Biochemist: The target is a DMP19 family protein from Capnocytophaga.

Target sequence: MLPEIQLSEIQEKAKQEDPMEFLFVFINAYIDLERQGADLTVSQQSLLAFNDMFREIFNGGSIQLIMNGCGERVFLSPLAESLEKWGAYNIADIVRKGKVLYEIHKEEIEGADDISDEEFEEFYEKYPEFDDLDQDYCDFMDDTEDSENIKQYIWEHLDEFAQVKKQ

Starting binder: SRLEEIRKQMERQQRYLAKRPRPQSEEEKEEAEEVVEEIVEESEGIEDENALDLLIARGVRELRRIKKKYEALAAQ

A model of the two together, with the target as the first chain:
């Protein structure tokens, strides 16, 4: 289902320095559609999974992402393929590497729900590869190349992402 | 309060980063604490959740940049 989005809002957010401003226009609409029980396309679900990565990794890293139950949508979906289609090759590589770690450790990490900060920190000491993944993600998001490429793809294929309205 | 929640979140990130892979120097710790205080101060009056998420992400990017800076200095 394609949400209706005002062209003026898309244009305004496209002017912002951080490409995430533009992406949030679509992400917010898809969150609302999902809450309403609407069917989401692969592209819409992939953008929601990209948002899961952004919010969770910058909030508490990839271990928090897994612990909060986002691992299935991020690592076991077509997200990496969607990102490659959109030109976000560096983040797609992060997703593929994270899938390996997720499949090895998910039962332990998901089973540790509602733990102390100290217990959470011990996961990073035990499995430091997650911190390496988080650092690489942060570096690529700081560069903005991948998020800018996603923005450009959406801008060039607006009909895939929304029913754009002119007022 | 909302400011208290943001401070706790940023301090959690700082503490978490400080434990790996090496002990944080006093200079690095002071730089990281300045980032935390700046993010908390900038968050005052922001009610939009997306804007807060972007602000927090900027703070975490700065904390990781500081970590990399001091890792590079330690390697010289």
């Amino acid at each position: 289902m394609l949400p209706e989005i005002q062209l003026s809002e898309i244009q305004e957010k496209a002017k912002q320095e951080d490409p995430m401003e533009f992406l949030f226009v679509f992400i917010n609409a898809y969150i609302d559609l999902e809450r309403q029980g609407a069917d989401l396309t692969v592209s819409q679900q992939s953008l929601l999974a990209f948002n899961d990565m952004f919010r969770e990794i910058f909030n508490g890293g990839s271990i928090q992402l897994i612990m909060n139950g986002c691992g299935e949508r991020v690592f076991l979906s077509p997200l990496a393929e969607s990102l490659e289609k959109w030109g976000a090759y560096n983040i797609a590589d992060i997703v593929r590497k994270g899938k390996v770690l997720y499949e090895i450790h998910k039962e332990e990490i998901e089973g540790a729900d509602d733990i102390s900060d100290e217990e959470f920190e011990e996961f990073y000491e035990k499995y430091p590869e997650f911190d390496d993944l988080d650092q690489d993600y942060c570096d690529f998001m700081d560069d903005t190349e991948d998020s800018e490429n996603i923005k450009q793809y959406i801008w060039e294929h607006l009909d895939e992402f929304a029913q754009v309205k002119k007022q | 309060s909302r400011l208290e929640e943001i401070r706790k979140q940023m301090e959690r990130q700082q503490r978490y980063l400080a434990k790996r892979p090496r002990p944080q120097s006093e200079e690095e710790k002071e730089e990281a604490e300045e980032v935390v205080e700046e993010i908390v101060e900038e968050s005052e009056g922001i009610e939009d959740e997306n804007a807060l998420d972007l602000l927090i992400a900027r703070g975490v990017r700065e904390l990781r940049r500081i970590k990399k800076k001091y890792e590079a200095l330690a390697a010289q």

Structural biologist: None of these binders has been made or tested, so every structure and binding effect here is a prediction.

Biochemist: What does N50D do in the binder's third helix?

Structural biologist: It is predicted to stabilize the complex. Asn50 lies against the target's Phe24 and hydrogen-bonds to its Arg55. Asp50 keeps the Phe24 contact, forms a salt bridge with Arg55 and hydrogen-bonds to Asn28. A negative charge in a side chain of similar size probably suits the neighboring arginine. This design becomes the parent.

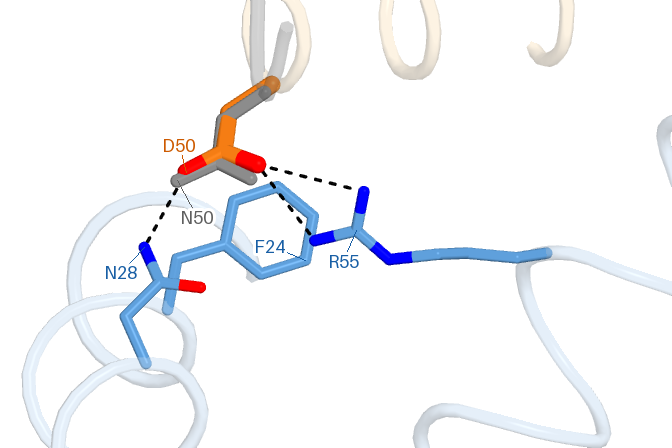
N50D with target Phe24, Asn28 and Arg55; in close-ups the old side chain is gray, the new one orange and target residues blue. Throughout, dashed lines are the polar contacts of just the one model drawn; the text goes by what most predictions agree on, which may be fewer bonds.

Biochemist: And K19N, in the first helix?

Structural biologist: The prediction is a less stable complex. Lys19 packs against the target's Glu121 and forms a salt bridge with it, whereas the shorter, neutral asparagine only rests on Glu125. Losing the charge pair is the likely cost, and the lysine stays.

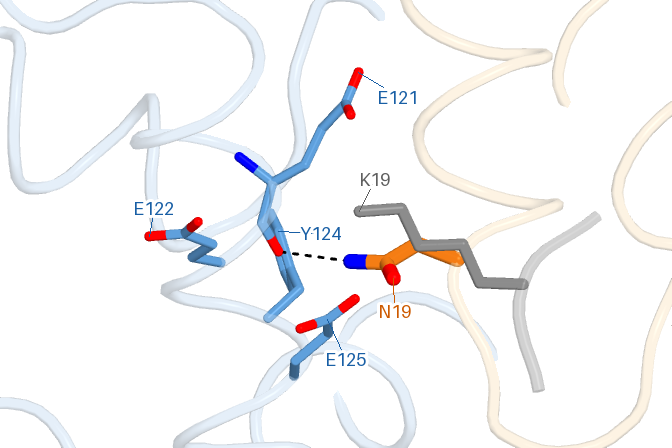
K19N with target Glu121, Glu122, Tyr124 and Glu125.

Biochemist: What about Q9R+R15P, both in the first helix?

Structural biologist: Together they are predicted to stabilize the complex. Position 9 only grazes the target's Asn59 either way. Arg15 gives up salt bridges to the target's Asp117 and Glu121, and Pro15 merely brushes Asp131. The binder shifts, losing Lys19's salt bridge but gaining one from its Asp48 to the target's Arg35. These contacts don't readily explain the gain, and neither edit can be credited alone. Both enter the parent.

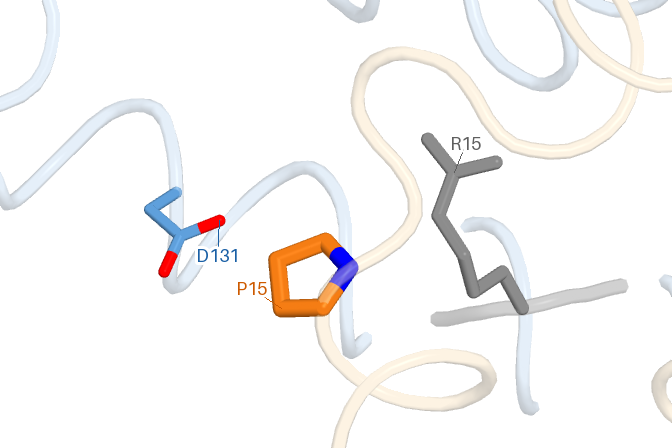
R15P with target Asp131, the old binder laid onto the new pose.

Biochemist: How does Y16F+Q24R+D53Y fare?

Structural biologist: It is expected to destabilize the complex, so the parent stands. Binder positions 16 and 24, the latter in a loop, have no lasting target contact before or after. In the third helix, Asp53 lies against the target's Arg55, near the like-charged Glu56, and makes a backbone hydrogen bond with Asn59. Tyr53 packs against Arg55 and Asn59 without that bond. The pose also moves, breaking the binder's Asp48 salt bridge.

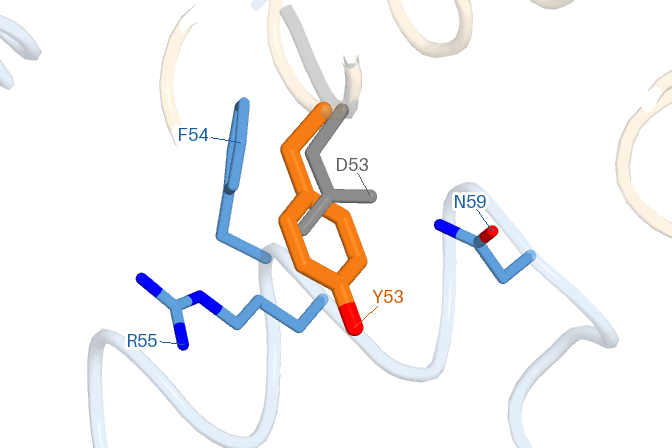
D53Y with target Phe54, Arg55 and Asn59, the old binder laid onto the new pose.

Biochemist: And Q13Y+D53Y?

Structural biologist: That pair is predicted to destabilize the complex greatly, and is dropped. Gln13, in the first helix, nestles against the target's Gly60, Phe120 and Tyr124, while Tyr13 keeps only Gly60. Tyr53 again trades the hydrogen bond for packing. As the binder shifts, its Asp50 and Leu54 stop packing against the target's Arg55.

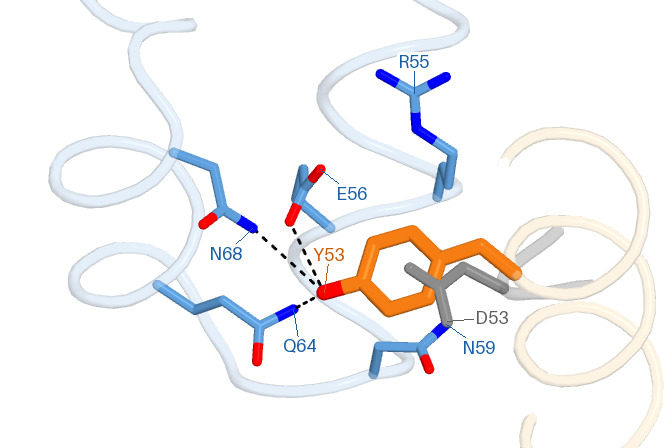
D53Y with target Arg55, Glu56, Asn59, Gln64 and Asn68.

Biochemist: What happens with Q13Y+Y16F+K67R?

Structural biologist: The modelled complex is far less stable, so the parent stays. Tyr13 again retains only the target's Gly60, Phe16 skims its Gln135, and position 67 in the third helix makes no persistent contact as lysine or arginine. The binder's Arg61 also loses its hydrogen bond to the backbone of target Met141.

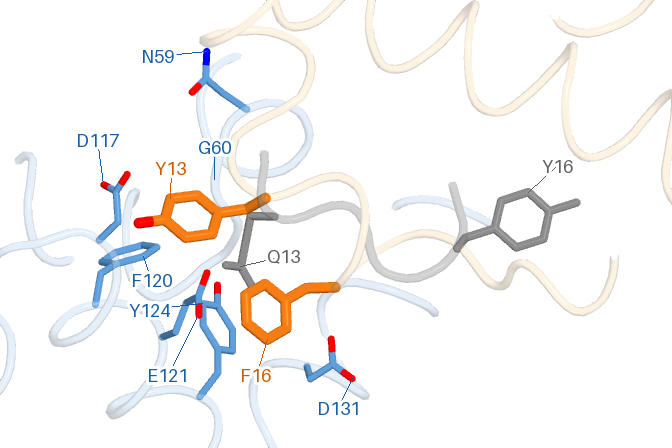
Q13Y and Y16F with target Asn59, Gly60, Asp117, Phe120, Glu121, Tyr124 and Asp131.

Biochemist: What does Q13Y do alone?

Structural biologist: It is predicted to destabilize the complex severely. The binder has no reliable placement, so I can't assign new contacts. In this parent, the bulky ring may fit poorly where glutamine meets the target's Gly60, Phe120 and Tyr124. Gln13 stays.

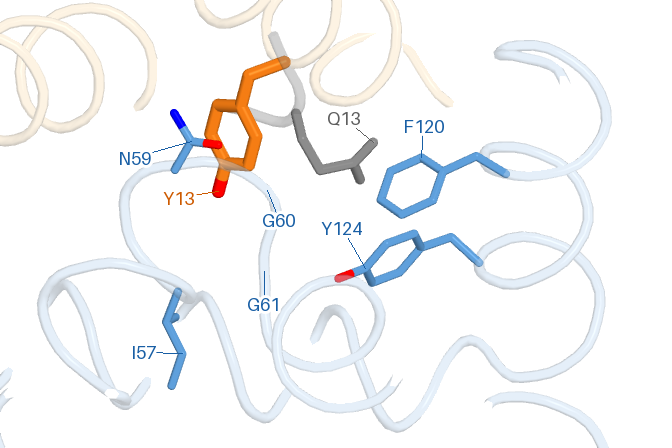
Q13Y with target Ile57, Asn59, Gly60, Gly61, Phe120 and Tyr124.

Biochemist: And D53Y alone?

Structural biologist: Predicted stability falls, and the edit is set aside. Tyr53 spreads over the target's Arg55, Glu56, Asn59 and Gln64, but the backbone hydrogen bond with Asn59 goes, as does a salt bridge from binder Arg58 to target Glu21. Here, broader packing apparently doesn't repay those polar losses.

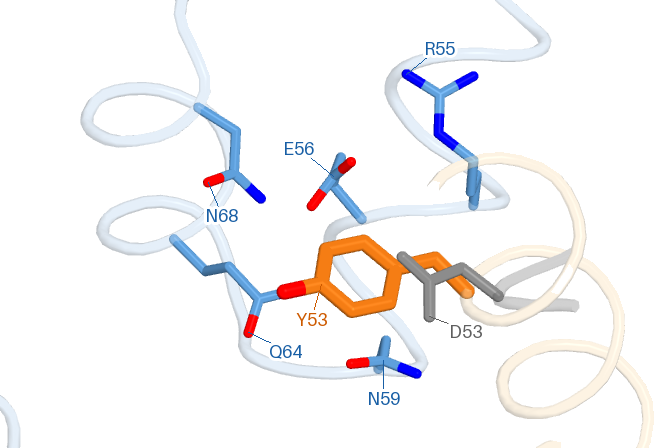
D53Y with target Arg55, Glu56, Asn59, Gln64 and Asn68.

Biochemist: How about Q14W+R65Y+K68L?

Structural biologist: A large destabilization is predicted, with no dependable pose. In the parent, first-helix Gln14 hydrogen-bonds to the backbone of target Phe58. On the third helix, Arg65 hydrogen-bonds to the backbone of target Asp142, and Lys68 forms salt bridges with Asp139 and Asp142. Removing positive charge beside that acidic patch could hurt, as could tryptophan's bulk, but the effects can't be separated. None is kept.

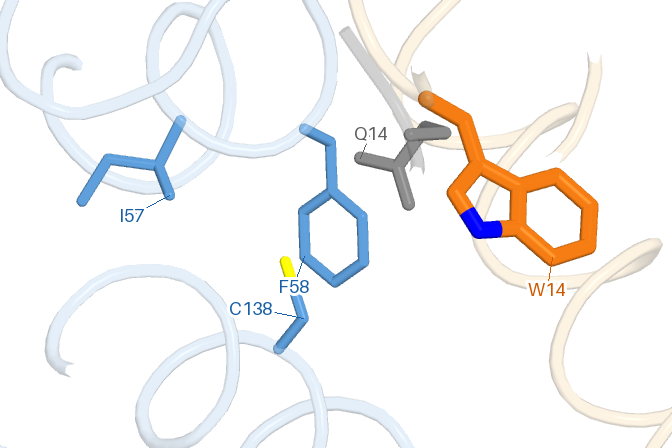
Q14W with target Ile57, Phe58 and Cys138, the variant laid onto the earlier design's pose.

Biochemist: What comes of Q13Y+V60T?

Structural biologist: It is computed to destabilize the complex strongly, leaving the parent unchanged. Val60, in the third helix, packs against the target's Phe58. Threonine has a similar shape, keeps that contact and adds a hydrogen bond to the Phe58 backbone. But Tyr13 only skims the target's Ile57 through Gly60 and Cys138, without the glutamine's packing.

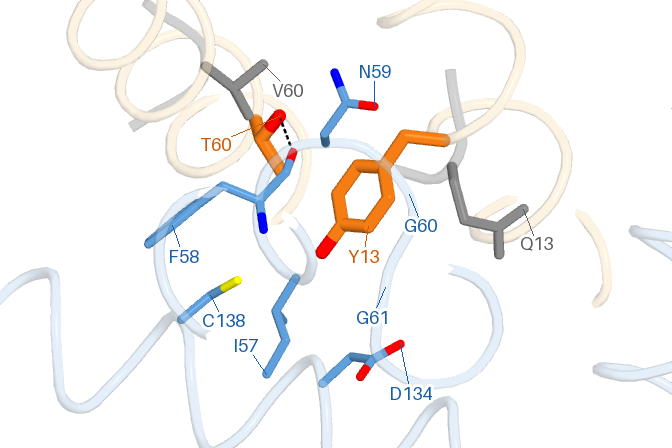
Q13Y and V60T with target Ile57, Phe58, Asn59, Gly60, Gly61, Asp134 and Cys138.

Biochemist: And Q13Y+V60N?

Structural biologist: The complex is predicted to be less stable than the parent's, though the drop is smaller. Asn60 also packs against the target's Phe58 and bonds to its backbone, while Tyr13 settles on Asn59, Gly60 and Gly61. That firmer seating may soften the loss, but the ring still misses Phe120 and Tyr124. Neither edit is kept.

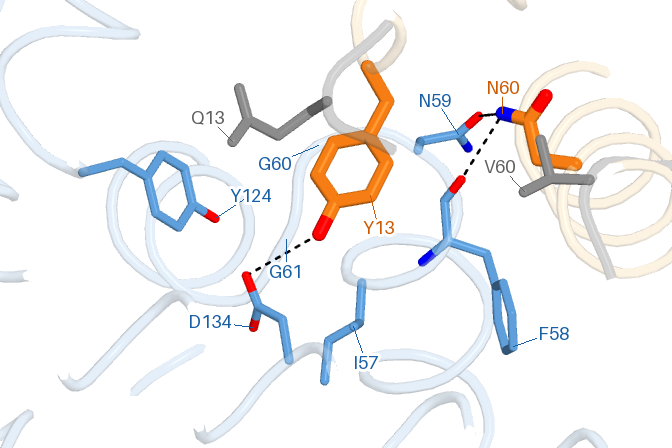
Q13Y and V60N with target Ile57, Phe58, Asn59, Gly60, Gly61, Tyr124 and Asp134.

Biochemist: What does A57V do in the third helix?

Structural biologist: It destabilizes the modelled complex. Ala57 sits against the target's Phe54 and Arg55. Valine also reaches Phe58, but the neighboring binder Arg58 loses its hold on target Glu21 and Phe54. The branched side chain may be too large for this spot, and alanine remains.

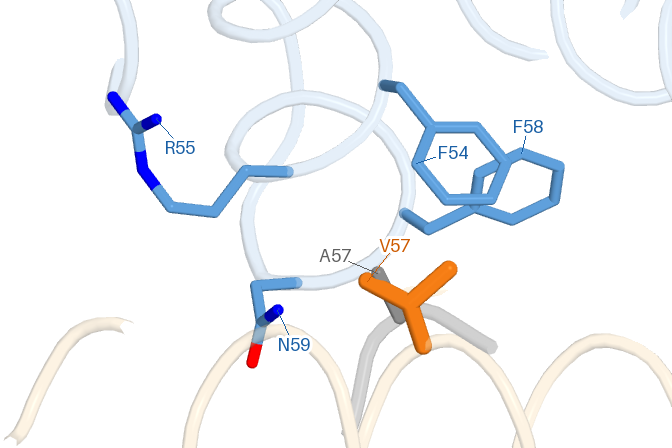
A57V with target Phe54, Arg55, Phe58 and Asn59.

Biochemist: And Q13Y+I56K?

Structural biologist: Predicted stability drops sharply, and the pose is too uncertain to read. The parent's Ile56, in the third helix, packs against the target's Asn59. Since Q13Y alone behaves similarly, this says little about lysine there. The parent stands.

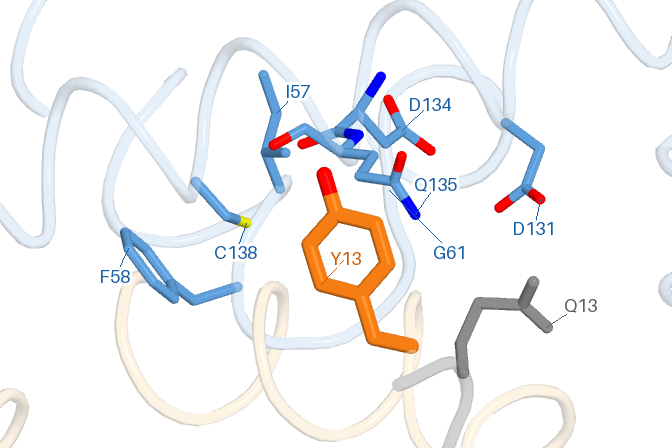
Q13Y with target Ile57, Phe58, Gly61, Asp131, Asp134, Gln135 and Cys138, the variant laid onto the earlier design's pose.

Biochemist: What about Q13Y+D53Y+V60T?

Structural biologist: This combination is predicted to stabilize the complex, and becomes the parent. The binder shifts, and Tyr13 now lies across the target's Phe58, Asn59, Gly60, Gly61 and Phe120. Tyr53 packs against target Arg55, while Thr60 keeps the Phe58 contact and bonds to its backbone. The binder's Ile6 and Met10 gain backbone hydrogen bonds with Asn59, and its Arg9 meets Gln64. Either tyrosine alone, both together, and Q13Y+V60T all fare poorly, so the edits seem to cooperate, perhaps by favoring a pose that accommodates Tyr13.

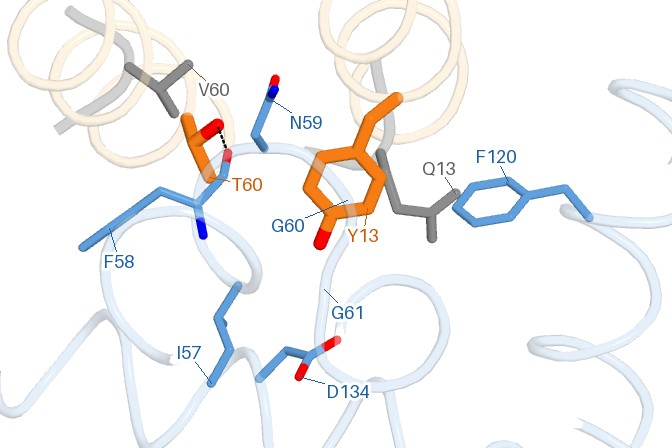
Q13Y and V60T with target Ile57, Phe58, Asn59, Gly60, Gly61, Phe120 and Asp134.

Biochemist: How does R9E+Y16V+L54V compare?

Structural biologist: It is expected to destabilize the complex substantially, and is dropped. Glu9 keeps the arginine's contact with target Gln64 and hydrogen-bonds to Asn59, Gln64 and Asn68, but sits near the like-charged Glu56. Val16 keeps target Glu121 and loses Tyr124. In the third helix, Leu54 touches the target's Glu21, Phe24 and Phe54, whereas valine reaches only Phe24. Repulsion and thinner packing may both contribute.

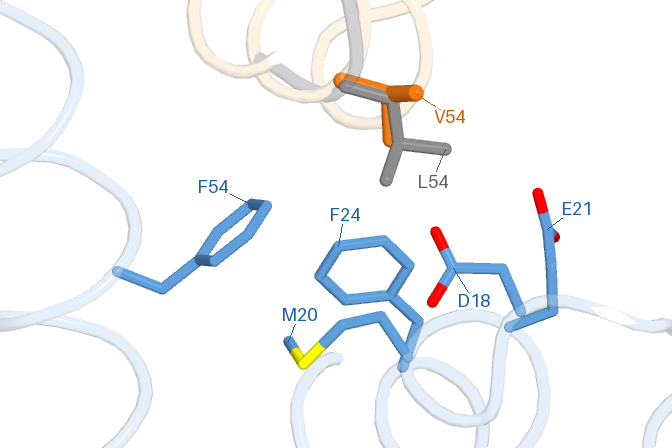
L54V with target Asp18, Met20, Glu21, Phe24 and Phe54.

Biochemist: And R64L, in the third helix?

Structural biologist: Predicted stability is essentially unchanged. Arg64 forms a salt bridge with the target's Asp131, hydrogen-bonds to Gln135 and packs against Asp134, Gln135 and Cys138. Leucine keeps only Cys138. New contacts may compensate, including binder Tyr16 with target Asp131 and binder Arg61 with target Asp142. The parent keeps its arginine.

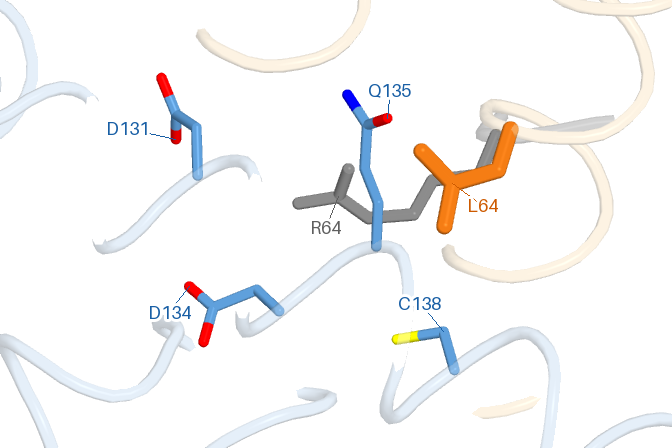
R64L with target Asp131, Asp134, Gln135 and Cys138.

Biochemist: Which design is best overall?

Structural biologist: The one carrying Q9R+Q13Y+R15P+N50D+D53Y+V60T, predicted to form a far more stable complex than the start, with a confidently modelled interface.

Final binder: SRLEEIRKRMERYQPYLAKRPRPQSEEEKEEAEEVVEEIVEESEGIEDEDALYLLIARGTRELRRIKKKYEALAAQ

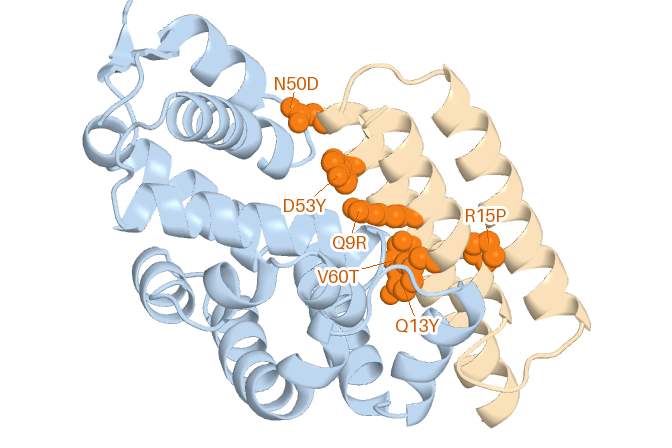
The final complex, with the target pale blue, the binder pale orange and side chains that differ from the start as orange spheres.

Biochemist: So what does this target want from a binder?

Structural biologist: The predictions favor a third helix that covers the target's Phe24, Phe54 and Phe58, with a small residue at binder position 57 and probably a full-sized leucine at 54. Aspartate at 50 suits the target's Arg55 and Asn28. On the first helix, tyrosine at 13 covers the target's Phe58 through Gly61, but is favored only alongside Tyr53 and Thr60, whose hydroxyl can bond to the Phe58 backbone.

Around that core, the binder's Lys19 and Lys68 suit the target's Glu121 and Asp139, while Arg64 appears replaceable. The predictions argue against adding either tyrosine alone, enlarging Ala57 or neutralizing Lys19. Less certainly, since those edits come in groups, they discourage an acid at 9, smaller side chains at 16 and 54, and removing positive charge at 65 and 68.